Researcher: The target is a NifU family protein from Fructobacillus.

Target sequence: MTNANLDNLYRQVLIDYAKNPHNYQKPLPADAVQVEKYNPSCGDIIQIKAQVVADTIEDISFDGNGCAISMAAASMLTDLLRGETLAGAKELLEKFSAMLVTDEEADPALGELALMQGVRKFPTRMKCATLASHATLAVINQVEEEQ

Starting minibinder: RHDELFAVLREVRDSVDPALFRLFKADVRSGLGEVFERGPEAAREEVAYIREFYGRLLAAAGLDVEDLFRRLERALIAAEHADPDDLLREFDRQ

Folding the sequences together gives this model.
Amino acid sequence: MTNANLDNLYRQVLIDYAKNPHNYQKPLPADAVQVEKYNPSCGDIIQIKAQVVADTIEDISFDGNGCAISMAAASMLTDLLRGETLAGAKELLEKFSAMLVTDEEADPALGELALMQGVRKFPTRMKCATLASHATLAVINQVEEEQ
Amino acid sequence: RHDELFAVLREVRDSVDPALFRLFKADVRSGLGEVFERGPEAAREEVAYIREFYGRLLAAAGLDVEDLFRRLERALIAAEHADPDDLLREFDRQ
């Protein structure tokens, strides 16, 4: 078994998520909190919307347009975070960031989002990989400020 | 003139499904952004990234990927001299 097979699988899975993104443009109640993040160097735009009830992300969606990495990250991240508490979501976002910006191995709690680890080979695409996570963290912070 | 960039886009558009073309176009747009921000030295890195993600899929669609990515790199380097707003506006129309 070689790493080439895993590299091919990683790229195919990311492309599949980007072409058929989960939670994309899913309507949420009008009072759902939403934050949009924009990457000015490449023009990618990701908006995260979340319905938070008490301390739990009851539902979460994204909208936007961008490269394969940014679309795939938003798709997988919204799958991962649906149903999480705000504290649990922050922990997962920290693990995701550590996987991308350090040499640490991906925490198993990241599930399929761990496939984004391959993006480390392309430092100029880190902005794409982190756009949705930054938008989600902003949503969480805004919900907490409103409490 | 950015005829070579747009020729590359048309060749891919004509060879692959619309969803894949949209993603390819978006990744090329990201590459243009890096060239505008960091200069033409970024073009090689960006083409290497795009080739890693799309190369096998484009080859399976019958494209000459060696020629295509050489032309794309040349086009990204040439974009250094363009007005970013003008080029991106025309790029988005493709």

Modeller: Every structure and binding outcome here comes from computation, not from experimental measurement.

Researcher: What happens with Leu23 to Ala, Glu52 to Val and Arg56 to Thr in the binder?

Modeller: Predicted binding is far weaker, and the mutant cannot be placed reliably on the target. In the parent, Leu23 rests against target Ala18 and Lys19, Glu52 forms salt bridges with target Arg11 and Lys121, and Arg56 hydrogen-bonds to target Asn8. Losing the charge pairs is plausibly costly, but the mutations cannot be judged separately.

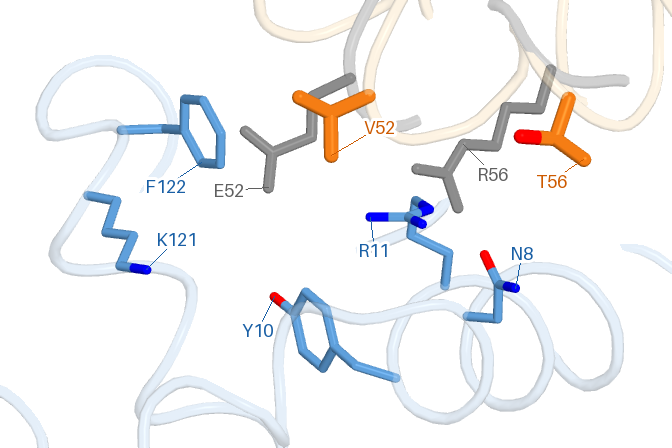
Glu52 to Val and Arg56 to Thr near target Asn8, Arg11 and Lys121, with old side chains gray, new ones orange and target residues blue. Here and below, any dashes link polar atoms that lie close in one sampled model; some don't hold up in repeat predictions, and the text doesn't count them.

Researcher: What about Leu23 to Phe, Ser30 to Ile and Glu46 to Tyr?

Modeller: This mutant comes out far behind in the prediction, with no dependable binding mode. Helix 2 gains bulk at Leu23 and at Ser30, which only grazed the target. On helix 3, Glu46 had a hydrogen bond to target Thr124 and a salt bridge to target Arg125. Crowding, lost charge or both could be responsible.

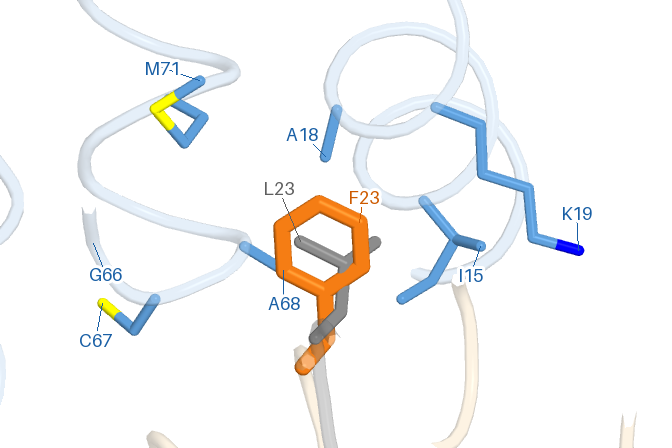
Leu23 to Phe beside target Ala18, Lys19 and Ala68.

Researcher: And Arg22 to Asp alone?

Modeller: It is predicted to bind worse. This helix 2 arginine only brushes target Lys19, and aspartate makes no lasting contact despite its complementary charge. The contacts do not explain the loss.

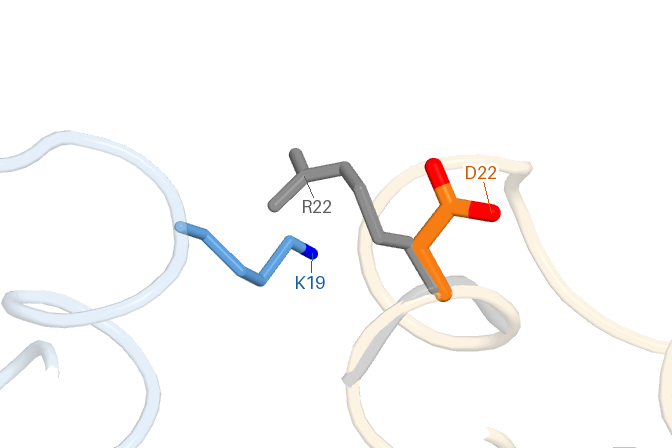
Arg22 to Asp near target Lys19.

Researcher: How does Tyr54 to Met fare?

Modeller: It is predicted to destabilize the complex greatly. Tyr54, on helix 3, lies against target Ile15, and with methionine the binder's placement becomes uncertain. A flexible hydrophobic chain apparently cannot stand in for the ring.

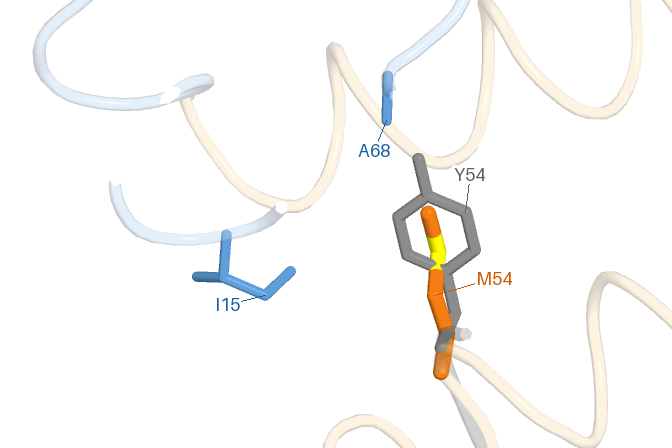
Tyr54 to Met beside target Ile15 and Ala68.

Researcher: What comes of Asp27 to Val, Glu46 to Ala and Phe53 to Tyr?

Modeller: Predicted binding is much weaker, and no trustworthy arrangement emerges. Binder Asp27 and Glu46 both form salt bridges with target Arg125, which neither replacement can do. Phe53 meanwhile gains a hydroxyl in a largely nonpolar patch that includes target Leu14, Ile15 and Ile69. Any of these changes could contribute.

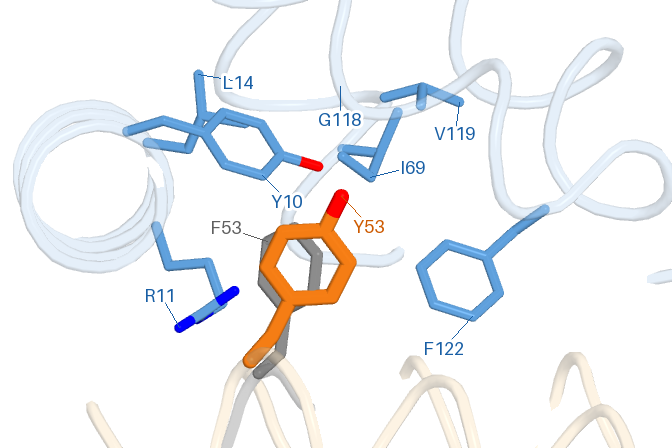
Phe53 to Tyr, laid onto the parent's pose, among target Tyr10, Leu14, Ile69 and Phe122.

Researcher: And Ser30 to Thr, Tyr49 to Glu and Leu57 to Trp?

Modeller: The mutant is predicted to bind far worse, without a reliable position on the target. Ser30 and Leu57 made only glancing contact, while Tyr49 lay against target Ile69, Phe122 and Arg125. Replacing that ring with a charge is a plausible cause, though this mutant does not isolate it.

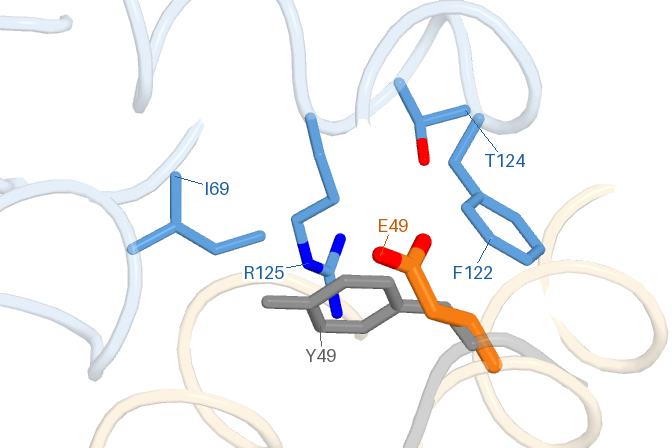
Tyr49 to Glu near target Ile69, Phe122 and Arg125.

Researcher: What does Arg29 to Leu do?

Modeller: It comes out behind in the prediction. Arg29 reaches from helix 2 to hydrogen-bond with the backbone of Cys42, in a target loop. Leucine's side chain has no donor and only skims that residue.

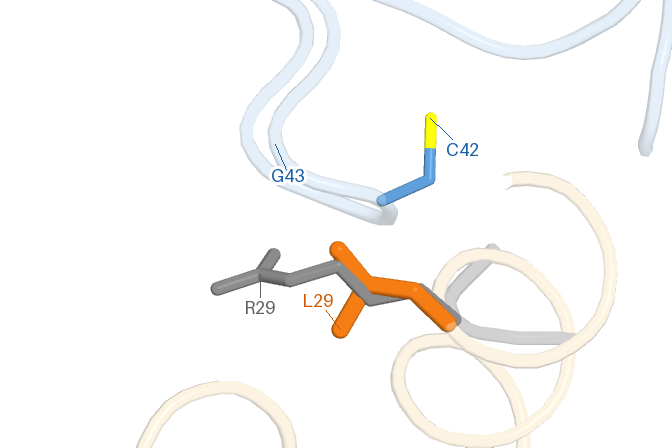
Arg29 to Leu beside target Cys42 and Gly43.

Researcher: How about Tyr54 to Val?

Modeller: Predicted binding is far weaker, and the docking is uncertain. Short, branched valine probably cannot reproduce tyrosine's fit against target Ile15. Together with methionine, it suggests that hydrophobicity alone is not enough here.

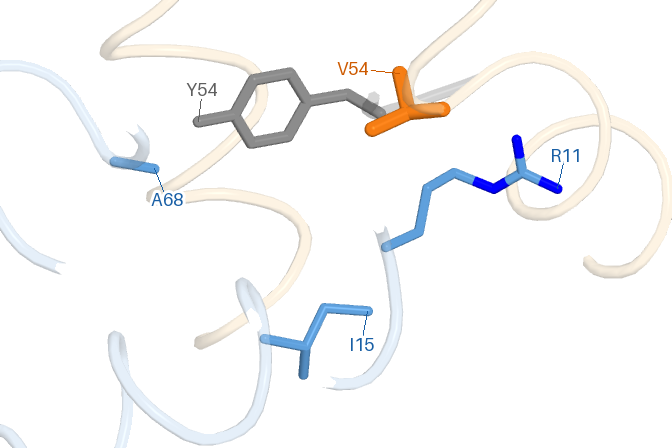
Tyr54 to Val near target Arg11, Ile15 and Ala68.

Researcher: And Arg29 to Ile?

Modeller: This is predicted to destabilize the complex, so the starting design is still the parent. Like leucine, isoleucine gives up the hydrogen bond to the backbone of target Cys42 for a faint touch. Both results point to the value of a long donor.

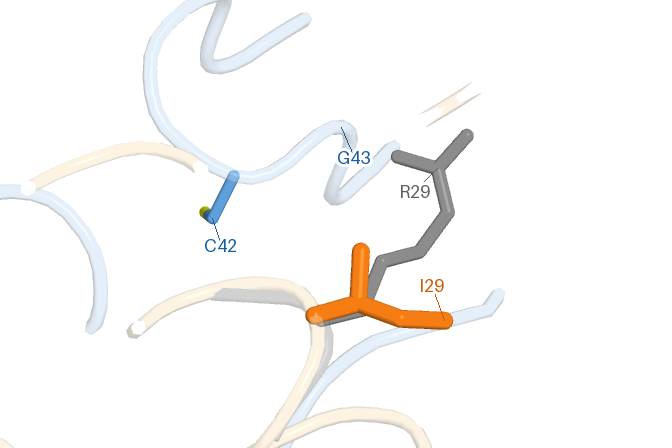
Arg29 to Ile beside target Cys42 and Gly43.

Researcher: What happens with Ser30 to His?

Modeller: It comes out ahead in the prediction and becomes the parent. Serine scarcely reached target Cys42, Asp44, Cys67 and Arg125. Histidine settles against target Cys42, Arg125 and Cys128 and hydrogen-bonds to the backbone of target Thr124. Its ring seems to fill unused space while remaining polar enough for these neighbours.

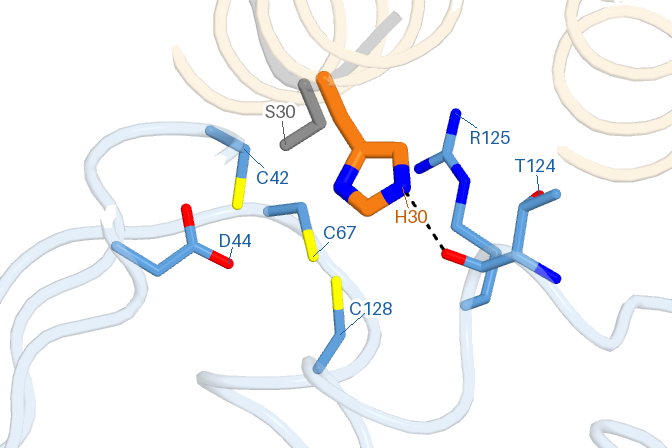
Ser30 to His among target Cys42, Thr124, Arg125 and Cys128.

Researcher: What about Leu23 to Val?

Modeller: Predicted binding is stronger, and Val23 is carried forward with His30. Valine keeps leucine's contacts with target Ala18 and Lys19 and adds target Ala68. Binder Arg22 now hydrogen-bonds to the backbone of target Lys19. His30 gains a hydrogen bond to target Arg125 and contact with target Cys67, which binder Ala26 and Asp27 lose. The shorter side chain may let helix 2 seat more favorably.

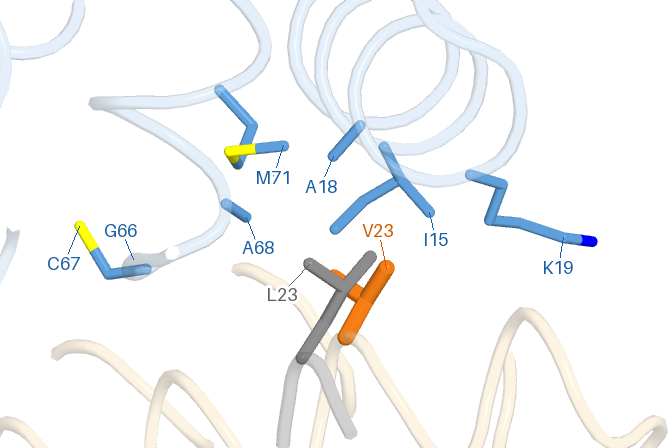
Leu23 to Val beside target Ala18, Lys19 and Ala68.

Researcher: How do Ala19 to Trp, Glu37 to Gln and Phe53 to Tyr fare together?

Modeller: The mutant is predicted to bind much worse than the parent. Trp19 still meets target Lys19, and Gln37 keeps the hydrogen bond to target Ser41 with less packing. Tyr53 loses phenylalanine's contacts with target Tyr10 and Ile69. Although Asp27 gains packing against target Arg125, His30 loses its hydrogen bond there and its contact with target Cys67, and Val23 leaves target Ala68. A poorly accommodated hydroxyl could shift the binder, but so could the bulky tryptophan.

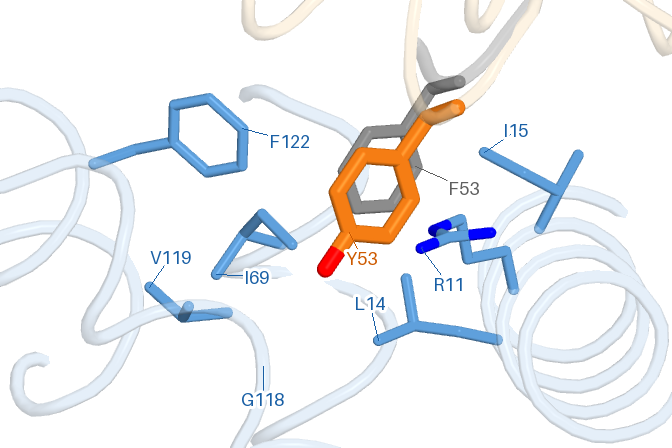
Phe53 to Tyr among target Arg11, Leu14, Ile15, Ile69 and Phe122.

Researcher: And Phe53 to Met alone?

Modeller: Predicted binding is about unchanged, and the parent keeps Phe53. Methionine stays against target Arg11, Leu14 and Ile15 but loses target Tyr10, Ile69 and Phe122. Binder Arg56 also stops packing against target Asn8 and approaches the like charge of target Arg11. The contacts do not show why this costs so little; perhaps covering target Leu14 and Ile15 matters most.

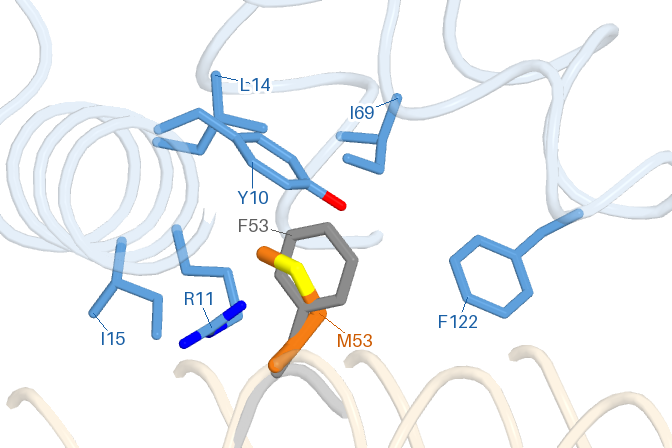
Phe53 to Met among target Tyr10, Arg11, Leu14 and Ile15.

Researcher: What comes of Gly33 to Ala, His81 to Gly and Ala82 to Val?

Modeller: Together they are predicted to stabilize the complex, and all three enter the parent. Gly33, on helix 2, hardly reached target Ser41 and Cys42, whereas alanine sets a methyl against that cysteine. His30 gains packing with target Thr124 and Tyr49 a hydrogen bond to target Arg125, while Glu37 loses its hydrogen bond to target Ser41. Alanine also favors a helix more than glycine does, making it a plausible contributor. Binder loop positions 81 and 82 have no persistent target contact before or after, but could act indirectly.

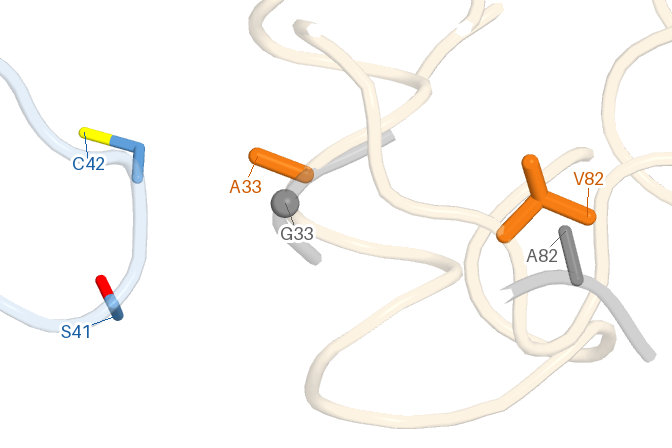
Gly33 to Ala and Ala82 to Val, shown with target Ser41 and Cys42.

Researcher: What does Val23 to Leu do in this parent?

Modeller: It comes out far behind in the prediction, so valine stays. Leucine holds target Ala18 and Lys19 but loses target Ala68. Arg22 loses its hydrogen bond to the backbone of target Lys19, and His30 parts from target Cys67 and Cys128. Contacts gained by binder Ala26 with target Cys67 and binder Leu57 with target Ile15 evidently do not compensate. This supports the idea that position 23 governs how the helix sits.

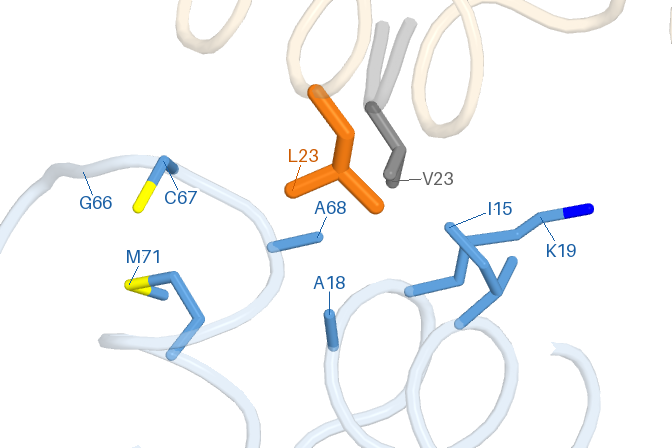
Val23 to Leu beside target Ala18, Lys19, Cys67 and Ala68.

Researcher: And Tyr49 to Glu alone?

Modeller: Predicted binding is much weaker, and the parent stands. Tyrosine lay against target Ile69, Phe122 and Arg125 and hydrogen-bonded to that arginine; glutamate keeps only the phenylalanine contact. Binder Asp27 also loses its backbone hydrogen bond to target Arg125, and binder His30 and Glu34 lose their packing with target Thr124. Despite the nearby positive charge, this site seems to need the ring's broad surface more than another acid.

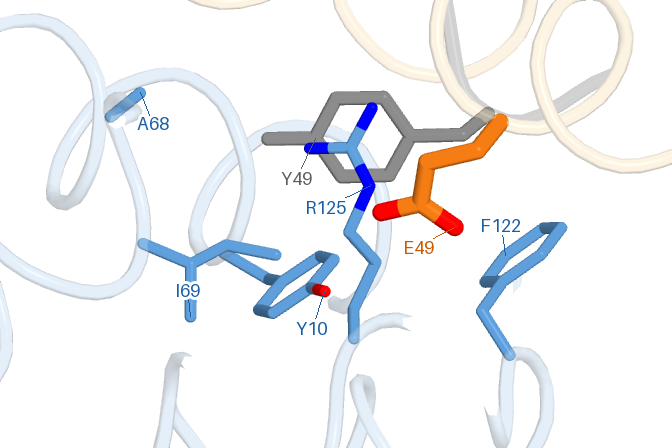
Tyr49 to Glu among target Ile69, Phe122 and Arg125.

Researcher: Which design is best overall?

Modeller: The one carrying Leu23 to Val, Ser30 to His, Gly33 to Ala, His81 to Gly and Ala82 to Val. It is predicted to bind far better than the starting design, with a confidently modelled interface.

Final sequence: RHDELFAVLREVRDSVDPALFRVFKADVRHGLAEVFERGPEAAREEVAYIREFYGRLLAAAGLDVEDLFRRLERALIAAEGVDPDDLLREFDRQ

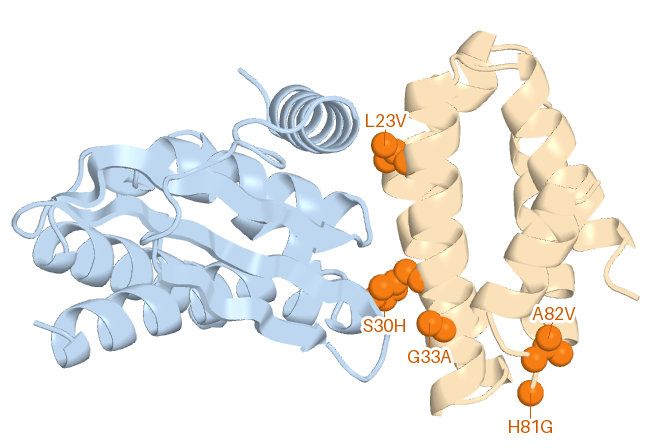
The whole final complex, with the target pale blue, the binder pale orange and side chains that differ from the start as orange spheres.

Researcher: What does this target want from a binder?

Modeller: The predictions favor a close fit along binder helices 2 and 3. On helix 2, they prefer valine to leucine at 23, facing target Ala18, Lys19 and Ala68, and a polar histidine ring at 30, between the target's cysteines and its Arg125. They favor arginine at 29, as a donor to the backbone of target Cys42, and arginine over aspartate at 22. Alanine fits at 33, though its benefit appears only alongside the loop mutations.

On helix 3, they favor tyrosine at 49, against target Ile69, Phe122 and Arg125, and at 54, against target Ile15. Position 53 accepts nonpolar phenylalanine or methionine. The binder's acids at 27 and 46 pair with target Arg125, and the one at 52 with target Arg11 and Lys121. These look worth keeping, although none is changed alone.

The predictions argue against aliphatic replacements at 29 or 54 and against glutamate at 49. Tyrosine at 53 is suspect too, but only on the evidence of combined mutations.